Side-chain changes in a minibinder designed against an Xcc1710-like protein

The target was an Xcc1710-like domain-containing protein from Pseudomonadota.

Target sequence: MKFTLDADQGVNLIRSYARGEVRIGERVVQSNCIVSADAVITDWSPLRPADLEIEHLEPIFRLEPQVVLLGTGATQLFPARHVRAAFIERGIGLEAMDLGAACRTFNILVQEGRRVAAALFLE

Starting binder sequence: GEIDLDDYEIYEAAILPSLLEPGKIRVNLFLRNDEEYYAGIILLDGDRVIRARAERLDRDDFERDARDFKREYNVDLDDVKDFLRERGII

Computed backbone of the complex, before any changes:
């Protein structure tokens, strides 16, 4: 049986994660970021999930995801109601979880062939 | 690129429900030989393989991930191998 190599498909997968850092393929990212199968957005300004406003979501929505994983530091934090409402209005699933869970879930969803974006808060 | 499952040892594996598609099955695999290490996924719809993907890992990432995987799922590897044999995958 043959397996297709994800590296040959140009697909972003999260190789490792730690406080303040994630490795996506061979790229090391040390700032809060948005990751999809084909994009890594590092110029992303919110410092914490509580700082999210509608303008911060536009880079996520442009990726046209079916589901968004919100990875928050060492412990799970929930975004404000108006932020959650923006995802509901667009029919986009939103799941909040700790950073490690978000990274692992992101890889699984990408490998299952889903359009997923992960918004990662590294602290 | 591609790898052939027959060229690798199945070091760890588990049969899991698909995260987003109820009724579909995901088989996670840790594959190795003397030189190479991979994490793989087989997605099944009933008995039909609909996706098979693998990611190359370095040795340290492989060993850490396989150990954490075993701790989390604690599945008998022989049961997973029997499942795959019944379906002609191995």
């Amino acid at each position: 049986m043959k397996f297709t190599l994800d590296a040959d498909q140009g697909v972003n997968l999260i190789r490792s994660y730690a406080r303040g850092e994630v490795r996506i393929g061979e790229r090391v990212v040390q700032s809060n970021c948005i990751v999809s199968a084909d994009a890594v957005i590092t110029d992303w300004s919110p410092l914490r999930p509580a700082d999210l406003e509608i303008e911060h979501l536009e880079p996520i929505f442009r990726l046209e995801p079916q589901v968004v994983l919100l990875g928050t530091g060492a412990t799970q934090l929930f975004p404000a109601r108006h932020v959650r409402a923006a995802f509901i209005e667009r029919g986009i699933g939103l799941e909040a979880m700790d950073l490690g869970a978000a990274c692992r879930t992101f890889n699984i969803l990408v490998q299952e062939g889903r359009r997923v974006a992960a918004a990662l808060f590294l602290e | 690129g591609e790898i052939d499952l027959d060229d690798y040892e199945i070091y760890e594996a588990a049969i899991l429900p698909s995260l987003l598609e109820p009724g579909k099955i995901r088989v996670n695999l840790f594959l190795r030989n003397d030189e190479e290490y991979y994490a793989g996924i087989i997605l099944l719809d009933g008995d039909r393989v609909i996706r098979a993907r693998a990611e190359r890992l370095d040795r340290d990432d492989f060993e850490r991930d396989a150990r954490d995987f075993k701790r989390e799922y604690n599945v008998d590897l022989d049961d997973v191998k029997d499942f795959l044999r019944e379906r002609g995958i191995i």

Nothing was tested at the bench, so all structures and all effects on binding described here are computational predictions.

The first mutant carried I41L, in the binder's fourth strand. The starting design could not be placed reliably on the target, so Ile41 had no assignable contacts. The mutant was predicted to bind more strongly, and it became the template, the best design so far and the basis for further changes. Leu41 lay against the target's Gln111 and Glu112. Leucine branches farther from the backbone than isoleucine, and this shape may have fitted their aliphatic stems better.

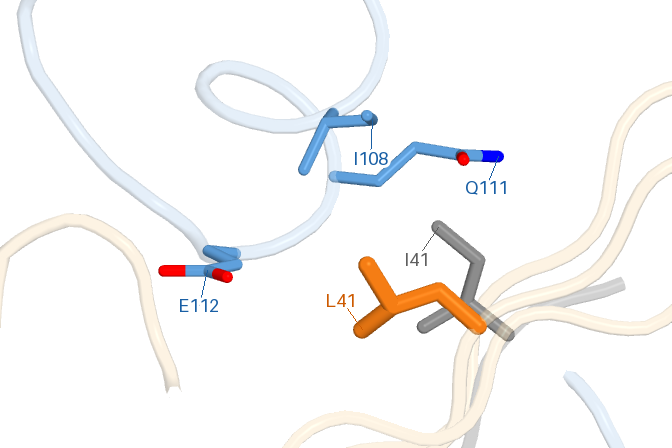
The I41L site near the target's Ile108, Gln111 and Glu112, with the old side chain in gray, the new one in orange and target residues in blue. Here and below, any dashes link polar atoms that lie close in one sampled model; only those that persist from model to model count as bonds in the text.

E72W replaced a glutamate in the binder's first helix that only grazed the target's Arg104. With this change the modelled hold on the target loosened, and the template was kept. Trp72 met the target's Met97, but the binder's Gly1 lost its hydrogen bond to Asp8, and its Leu19 parted from Ile108 and Glu112. The large ring probably shifted the binder at the expense of distant contacts.

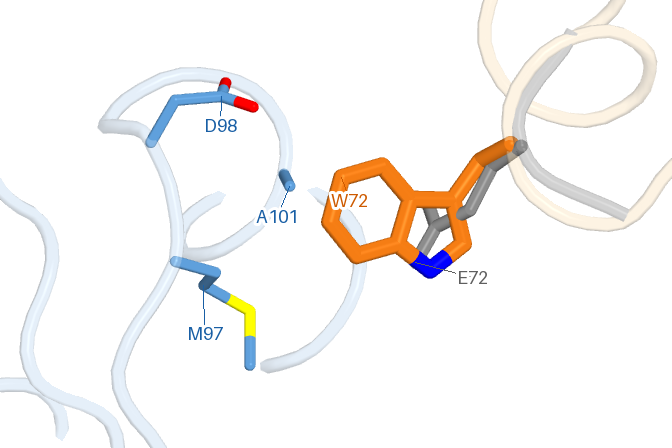
E72W near the target's Met97, Asp98 and Ala101, with the old binder laid onto the new pose.

In a binder loop, E21Y removed a glutamate that rested on the target's Arg114 and formed a salt bridge with it. Predicted binding stayed about level, and the change was not adopted. Tyr21 merely brushed the target's Glu112, while the binder's Arg53 gained contact with Gln111. Either the salt bridge contributed little or its loss was offset.

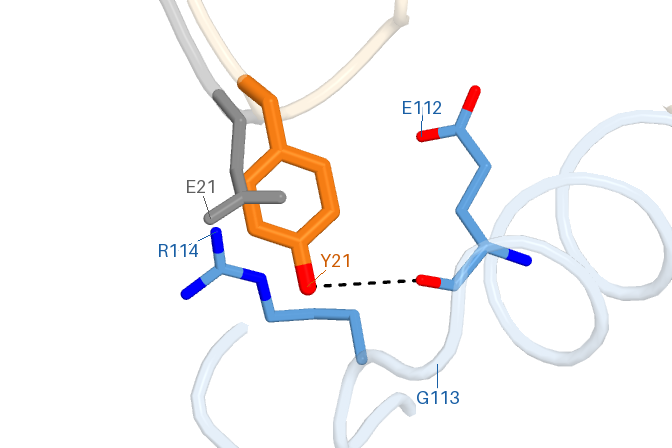
E21Y beside the target's Glu112, Gly113 and Arg114.

R26F altered the binder's third strand, where Arg26 lay across the target's Ile108 and paired with the charge of Glu112. After this change the computed affinity was lower, and the template stood. The mutant had no dependable pose. A bulky, rigid ring with no hydrogen bond to offer was probably a poor neighbour for the Glu112 carboxylate.

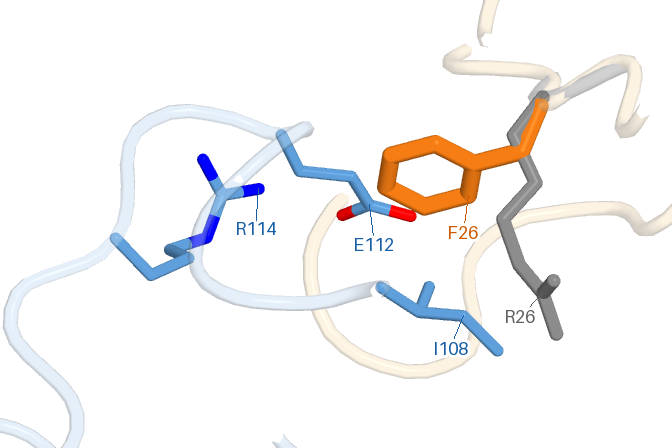
R26F near the target's Ile108, Glu112 and Arg114, with the mutant laid onto the template's pose.

Arg56, in the binder's fifth strand, made only glancing contact with the target's Arg15 before the change R56L. This mutant was predicted to bind about as strongly as the template and was set aside. Leu56 was just as marginal, suggesting that the side chain here had little part in the interface.

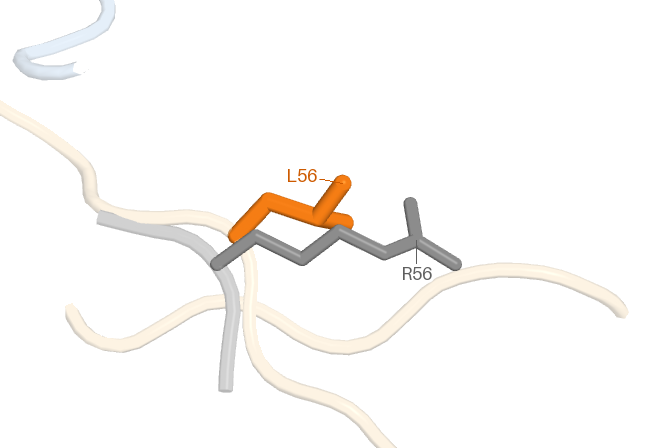
The R56L site, with no target residue close enough to be drawn.

L31F enlarged a third-strand residue of the binder that rested against the target's Phe3. The predicted grip was essentially unchanged, and leucine was retained. Phe31 also met Phe3. The binder's Asp4 gained a hydrogen bond to the backbone of the target's Met1 and its Arg53 reached Gln111, but its Leu5 left Met1. Either hydrophobic side chain appeared adequate to cover Phe3.

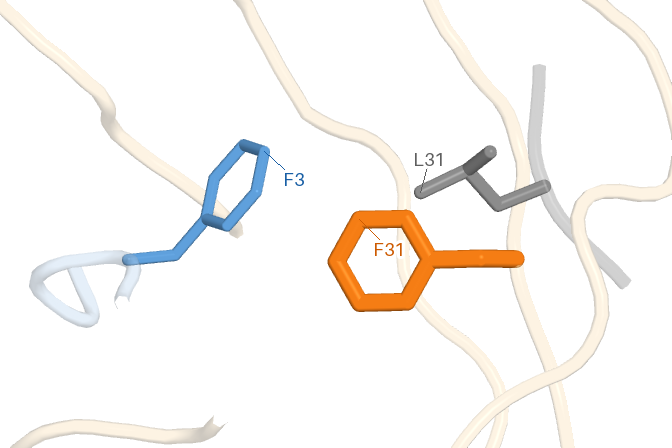
L31F next to the target's Phe3.

R64F changed an arginine in the binder's first helix that hydrogen-bonded to the backbone of the target's Arg15. When this change was made, predicted binding went down, and the mutant was dropped. Its position on the target became uncertain. A phenyl ring cannot donate a hydrogen bond to a backbone carbonyl, so a polar anchor had probably been lost.

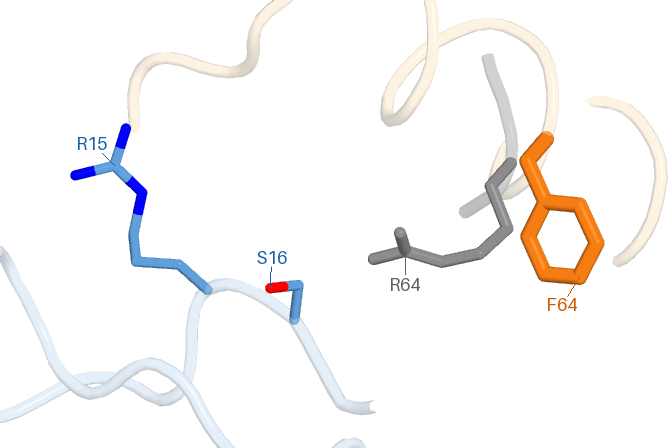
R64F near the target's Arg15 and Ser16.

The binder's Arg51, on the fifth strand, hydrogen-bonded to the backbone of the target's Gln111 and leaned on Glu112. After R51Y the expected affinity was lower, so arginine stayed. No reliable complex emerged. Tyrosine can donate a hydrogen bond, but it presumably lacked the flexibility and positive charge that suited arginine to this acidic helix end.

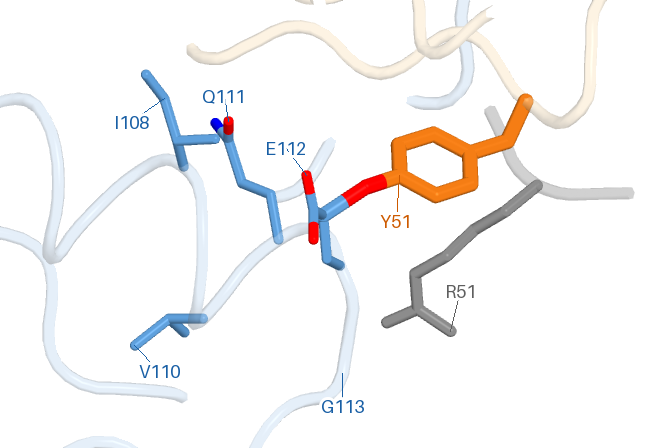
R51Y among the target's Ile108, Val110, Gln111, Glu112 and Gly113.

S18H replaced a serine in a binder loop whose hydroxyl bonded to the target's Glu112. The mutant was predicted to bind less strongly than the template and was discarded. It did not settle into a trustworthy pose. The imidazole may have been too large to reproduce the short-range hydrogen bond of serine.

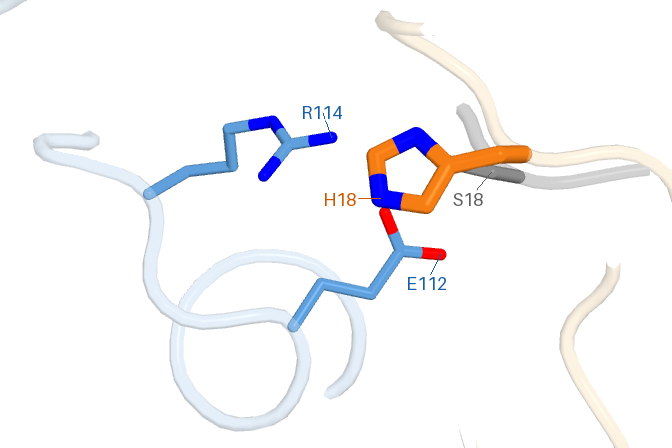
S18H near the target's Glu112 and Arg114, with the mutant laid onto the template's pose.

Y38W involved the binder's fourth strand, where Tyr38 sat against the target's Leu5. With tryptophan the computed hold loosened, and the template was left as it was. The binding mode was again undefined. Both residues are aromatic, so the wider indole or the missing hydroxyl may have been responsible, although the contacts did not show which.

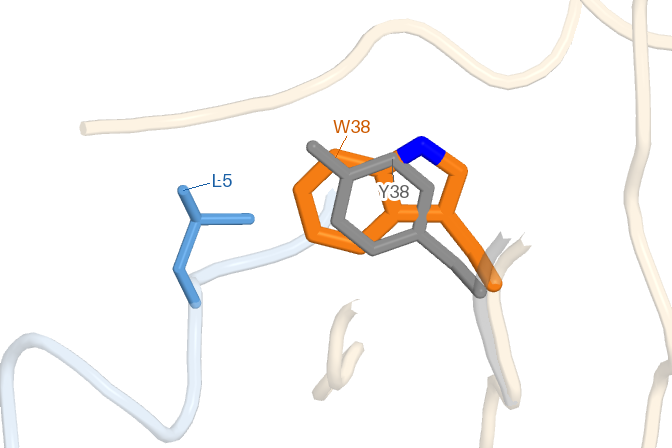
Y38W beside the target's Leu5.

D65F changed an aspartate in the binder's first helix that had no persistent contact with the target. Predicted binding went up, and this mutant became the template. Phe65 lay against the target's Arg15, Tyr17 and Arg104. The binder's Asp68 also gained a hydrogen bond to Tyr17, while its Leu41 reached Ile108 and its Arg53 reached Gln111. The ring probably filled unused space, in which aromatic contact with tyrosine and cation–π attraction to arginine were both possible.

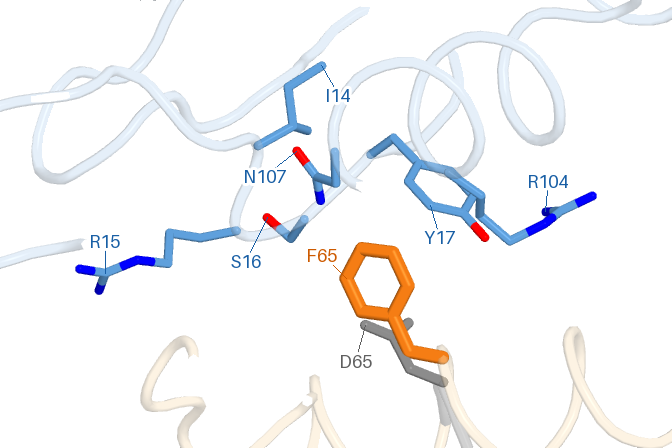
D65F among target residues including Arg15, Tyr17 and Arg104.

In the binder's fifth strand, A52Q lengthened a residue that touched the target's Phe3 and was joined to Thr4 by backbone hydrogen bonding. The modelled affinity was about the same afterwards, and the change was not kept. Gln52 preserved both interactions. The binder's Glu2 met Phe3 as its Ile3 and Leu31 withdrew, and its Ala39 backbone bonded to the target's Gln111. Position 52 seemed to act largely through its main chain.

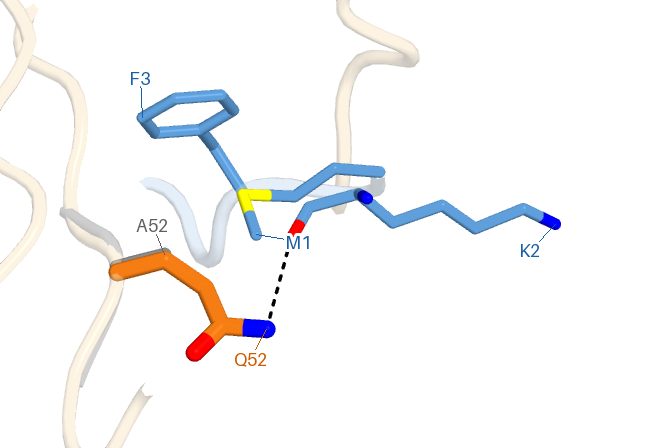
A52Q near the target's Met1, Lys2 and Phe3.

L41I restored the original fourth-strand residue in a binder whose Leu41 now contacted the target's Ile108, Gln111 and Glu112. The mutant was predicted to bind less strongly, and leucine remained. Ile41 kept Gln111 and Glu112 but missed Ile108, and the binder's Arg53 lost Gln111. A new salt bridge from the binder's Asp4 to the target's Lys2, and added contact between its Arg26 and Glu112, apparently did not compensate. Leucine's shape again seemed the better match for this helix.

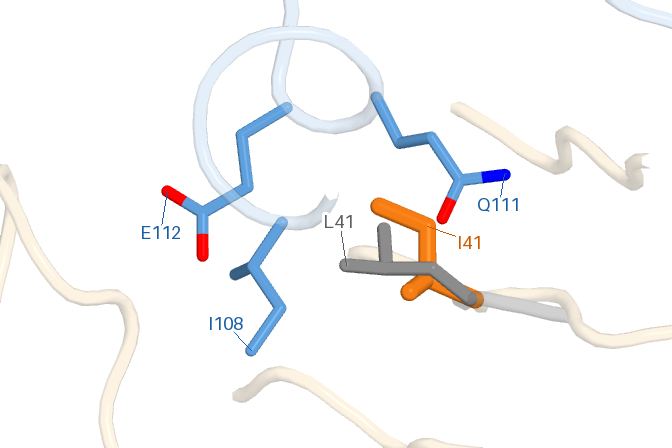
L41I against the target's Ile108, Gln111 and Glu112.

D68Q neutralized an aspartate in the binder's first helix that hydrogen-bonded to the target's Tyr17 and lay in a salt bridge with Arg104. The predicted hold loosened, and the template was retained. Gln68 still bonded to Tyr17 but no longer engaged Arg104, which also lost touch with the binder's Phe65. The negative charge probably held that arginine in place against the ring.

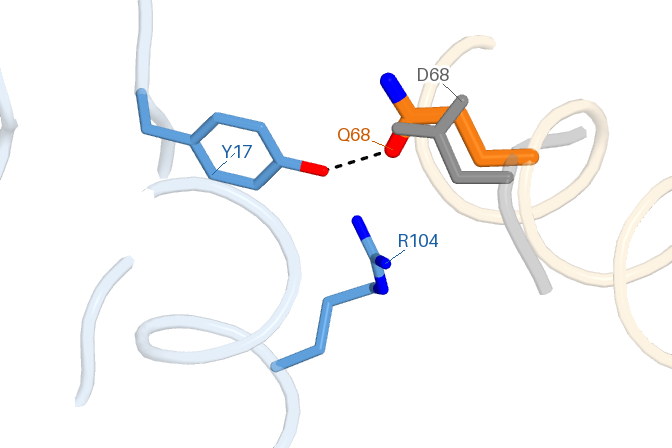
D68Q with the target's Tyr17 and Arg104.

R26H and R53K were introduced together, in the binder's third and fifth strands. Arg26 had contacted the target's Ile108 and formed a salt bridge with Glu112, while Arg53 had lain along Thr4, Asp6 and Gln111, pairing with the charge of Asp6. Predicted binding fell sharply, and neither change was kept. The mutant could not be docked with any certainty. A ring at position 26 may again have fitted badly, and lysine lacks the broad guanidinium group of arginine, but the two effects could not be separated.

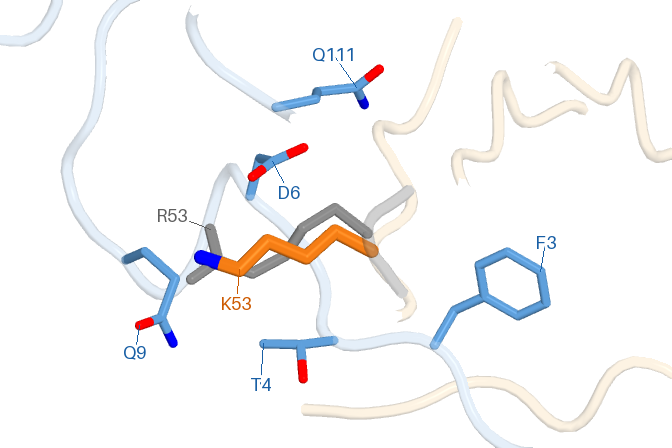
R53K near the target's Thr4, Asp6 and Gln111, with the double mutant laid onto the template's pose.

R26S alone shortened the same third-strand arginine, which covered the target's Ile108 and bridged to Glu112. After this change the computed affinity was much higher, and the mutant became the template. Ser26 hydrogen-bonded to Glu112. The binder's Asn28 now met Ile108, its Leu43 met Glu112 and its Leu20 met Gln66, although its Leu19 gave up Ile108 and Glu112. A small hydroxyl-bearing residue probably satisfied the carboxylate while letting its neighbours approach, which neither arginine nor a ring seemed to allow.

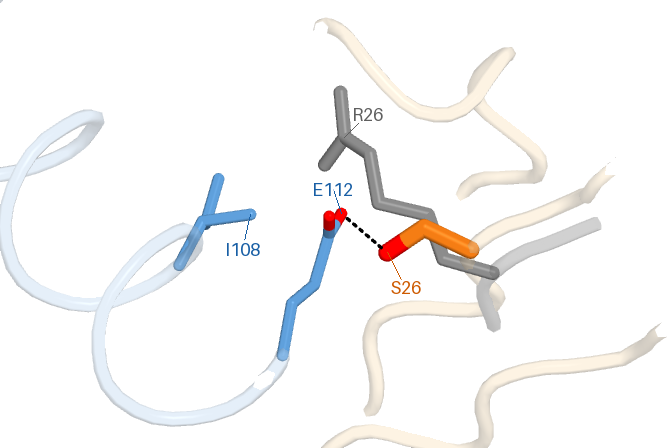
R26S beside the target's Ile108 and Glu112.

E55M replaced a fifth-strand glutamate of the binder with mixed surroundings. It touched the target's Leu13, hydrogen-bonded to the Ala7 backbone and formed a salt bridge with Arg15, but sat near the like charge of Asp6. The mutant was predicted to bind more strongly and became the template. Met55 rested on Leu13 and Arg15, the binder's Leu20 gained the target's Leu109, and its Ile89 left Met1. Relief of repulsion and a more hydrophobic contact plausibly outweighed the lost polar bonds.

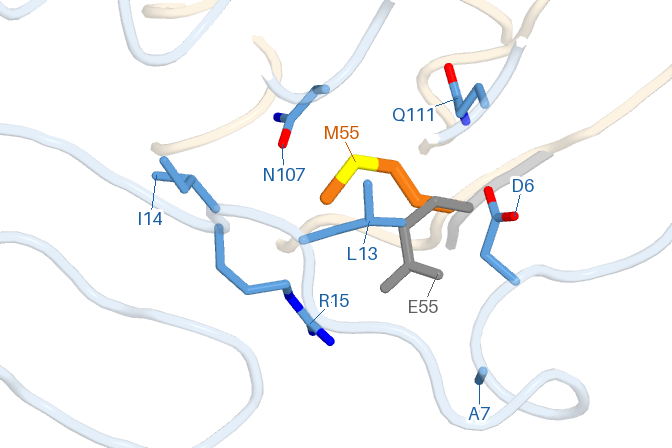
E55M among target residues including Asp6, Ala7, Leu13 and Arg15.

G40A added a methyl group in the binder's fourth strand, where Gly40 scarcely reached the target's Phe3 and Gln111. The modelled hold was little changed, and glycine was kept. Ala40 made contact with Phe3, and the binder's Ile89 returned to the target's Met1. There was apparently room for the methyl group but little to gain from it.

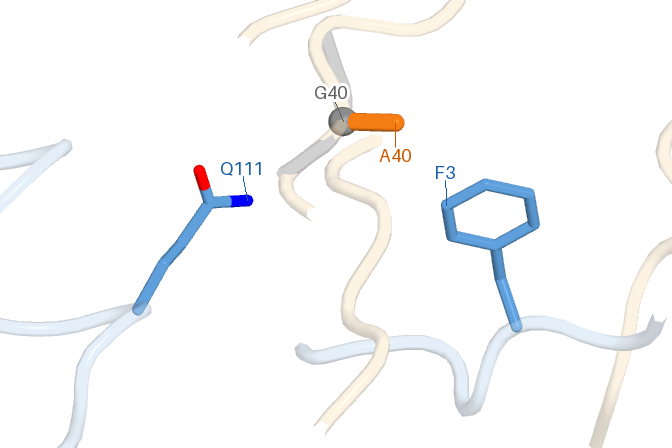
G40A near the target's Phe3 and Gln111.

L5N and F69T were combined in one mutant. The binder's Leu5, in a loop, had touched the target's Met1 and Phe3 and shared a backbone hydrogen bond with Met1, whereas Phe69, in the first helix, had only skimmed Arg104. Predicted binding went up, and both changes were carried forward. Asn5 kept the backbone bond and also bonded through its side chain to the Met1 backbone, while Thr69 remained marginal. The binder's Asp61 gained the target's Ser16 and its Ile89 gained Met1, but its Ile3 lost side-chain contact with Phe3 and its Asp4 lost the salt bridge to Lys2. The asparagine's hydrogen bond may have helped, although neither change was tried alone.

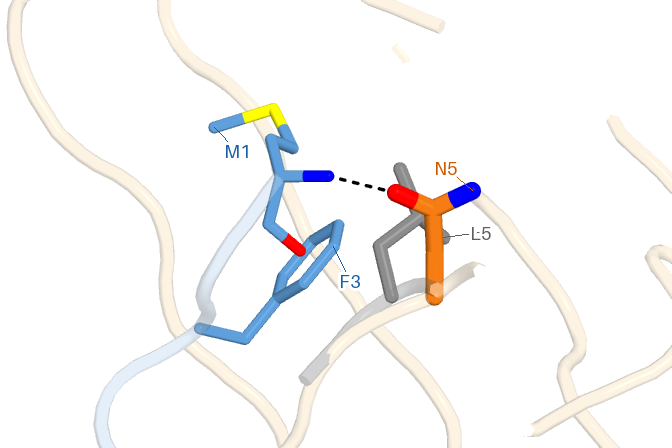
L5N next to the target's Met1 and Phe3.

This mutant was the best design overall, carrying L5N, R26S, I41L, E55M, D65F and F69T. It had a confidently modelled interface and was predicted to bind far more strongly than the starting design.

Final binder sequence: GEIDNDDYEIYEAAILPSLLEPGKISVNLFLRNDEEYYAGLILLDGDRVIRARAMRLDRDDFERFARDTKREYNVDLDDVKDFLRERGII

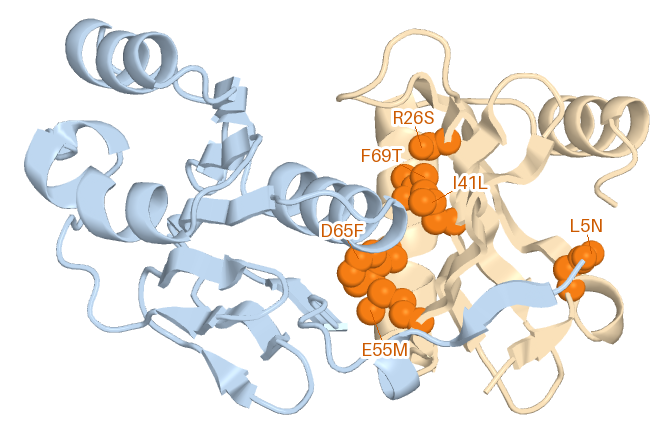
The final complex, with the target in pale blue, the binder in pale orange and the side chains that differ from the start as orange spheres.

Taken together, the predictions favored a binder that engaged three regions of the target. The target's N-terminal segment, from Met1 to Asp6, was held by backbone hydrogen bonds from binder positions 1, 3, 5, 52 and 54, with hydrophobic side chains covering Met1, Phe3 and Leu5. The target helix bearing Ile108, Gln111 and Glu112 favored leucine at binder position 41, small hydroxyl-bearing residues at 18 and 26, and arginine at 51. The surface formed by the target's Leu13, Arg15, Tyr17 and Arg104 favored an uncharged, flexible methionine at 55, a hydrogen-bonding arginine at 64, an aromatic ring at 65 and a negative charge at 68.

The predictions argued against rings at binder positions 18, 26, 51 and 64, tryptophan at 38 and 72, isoleucine at 41 and loss of the charge at 68. Positions 21, 31, 40, 52 and 56 tolerated the changes tried, while the preferences for Asn5, Thr69 and Arg53 rested only on double mutants. In general, added bulk was favored where it appeared to fill vacant space, and disfavored where it replaced a hydrogen-bond donor facing the target's Glu112 or its backbone.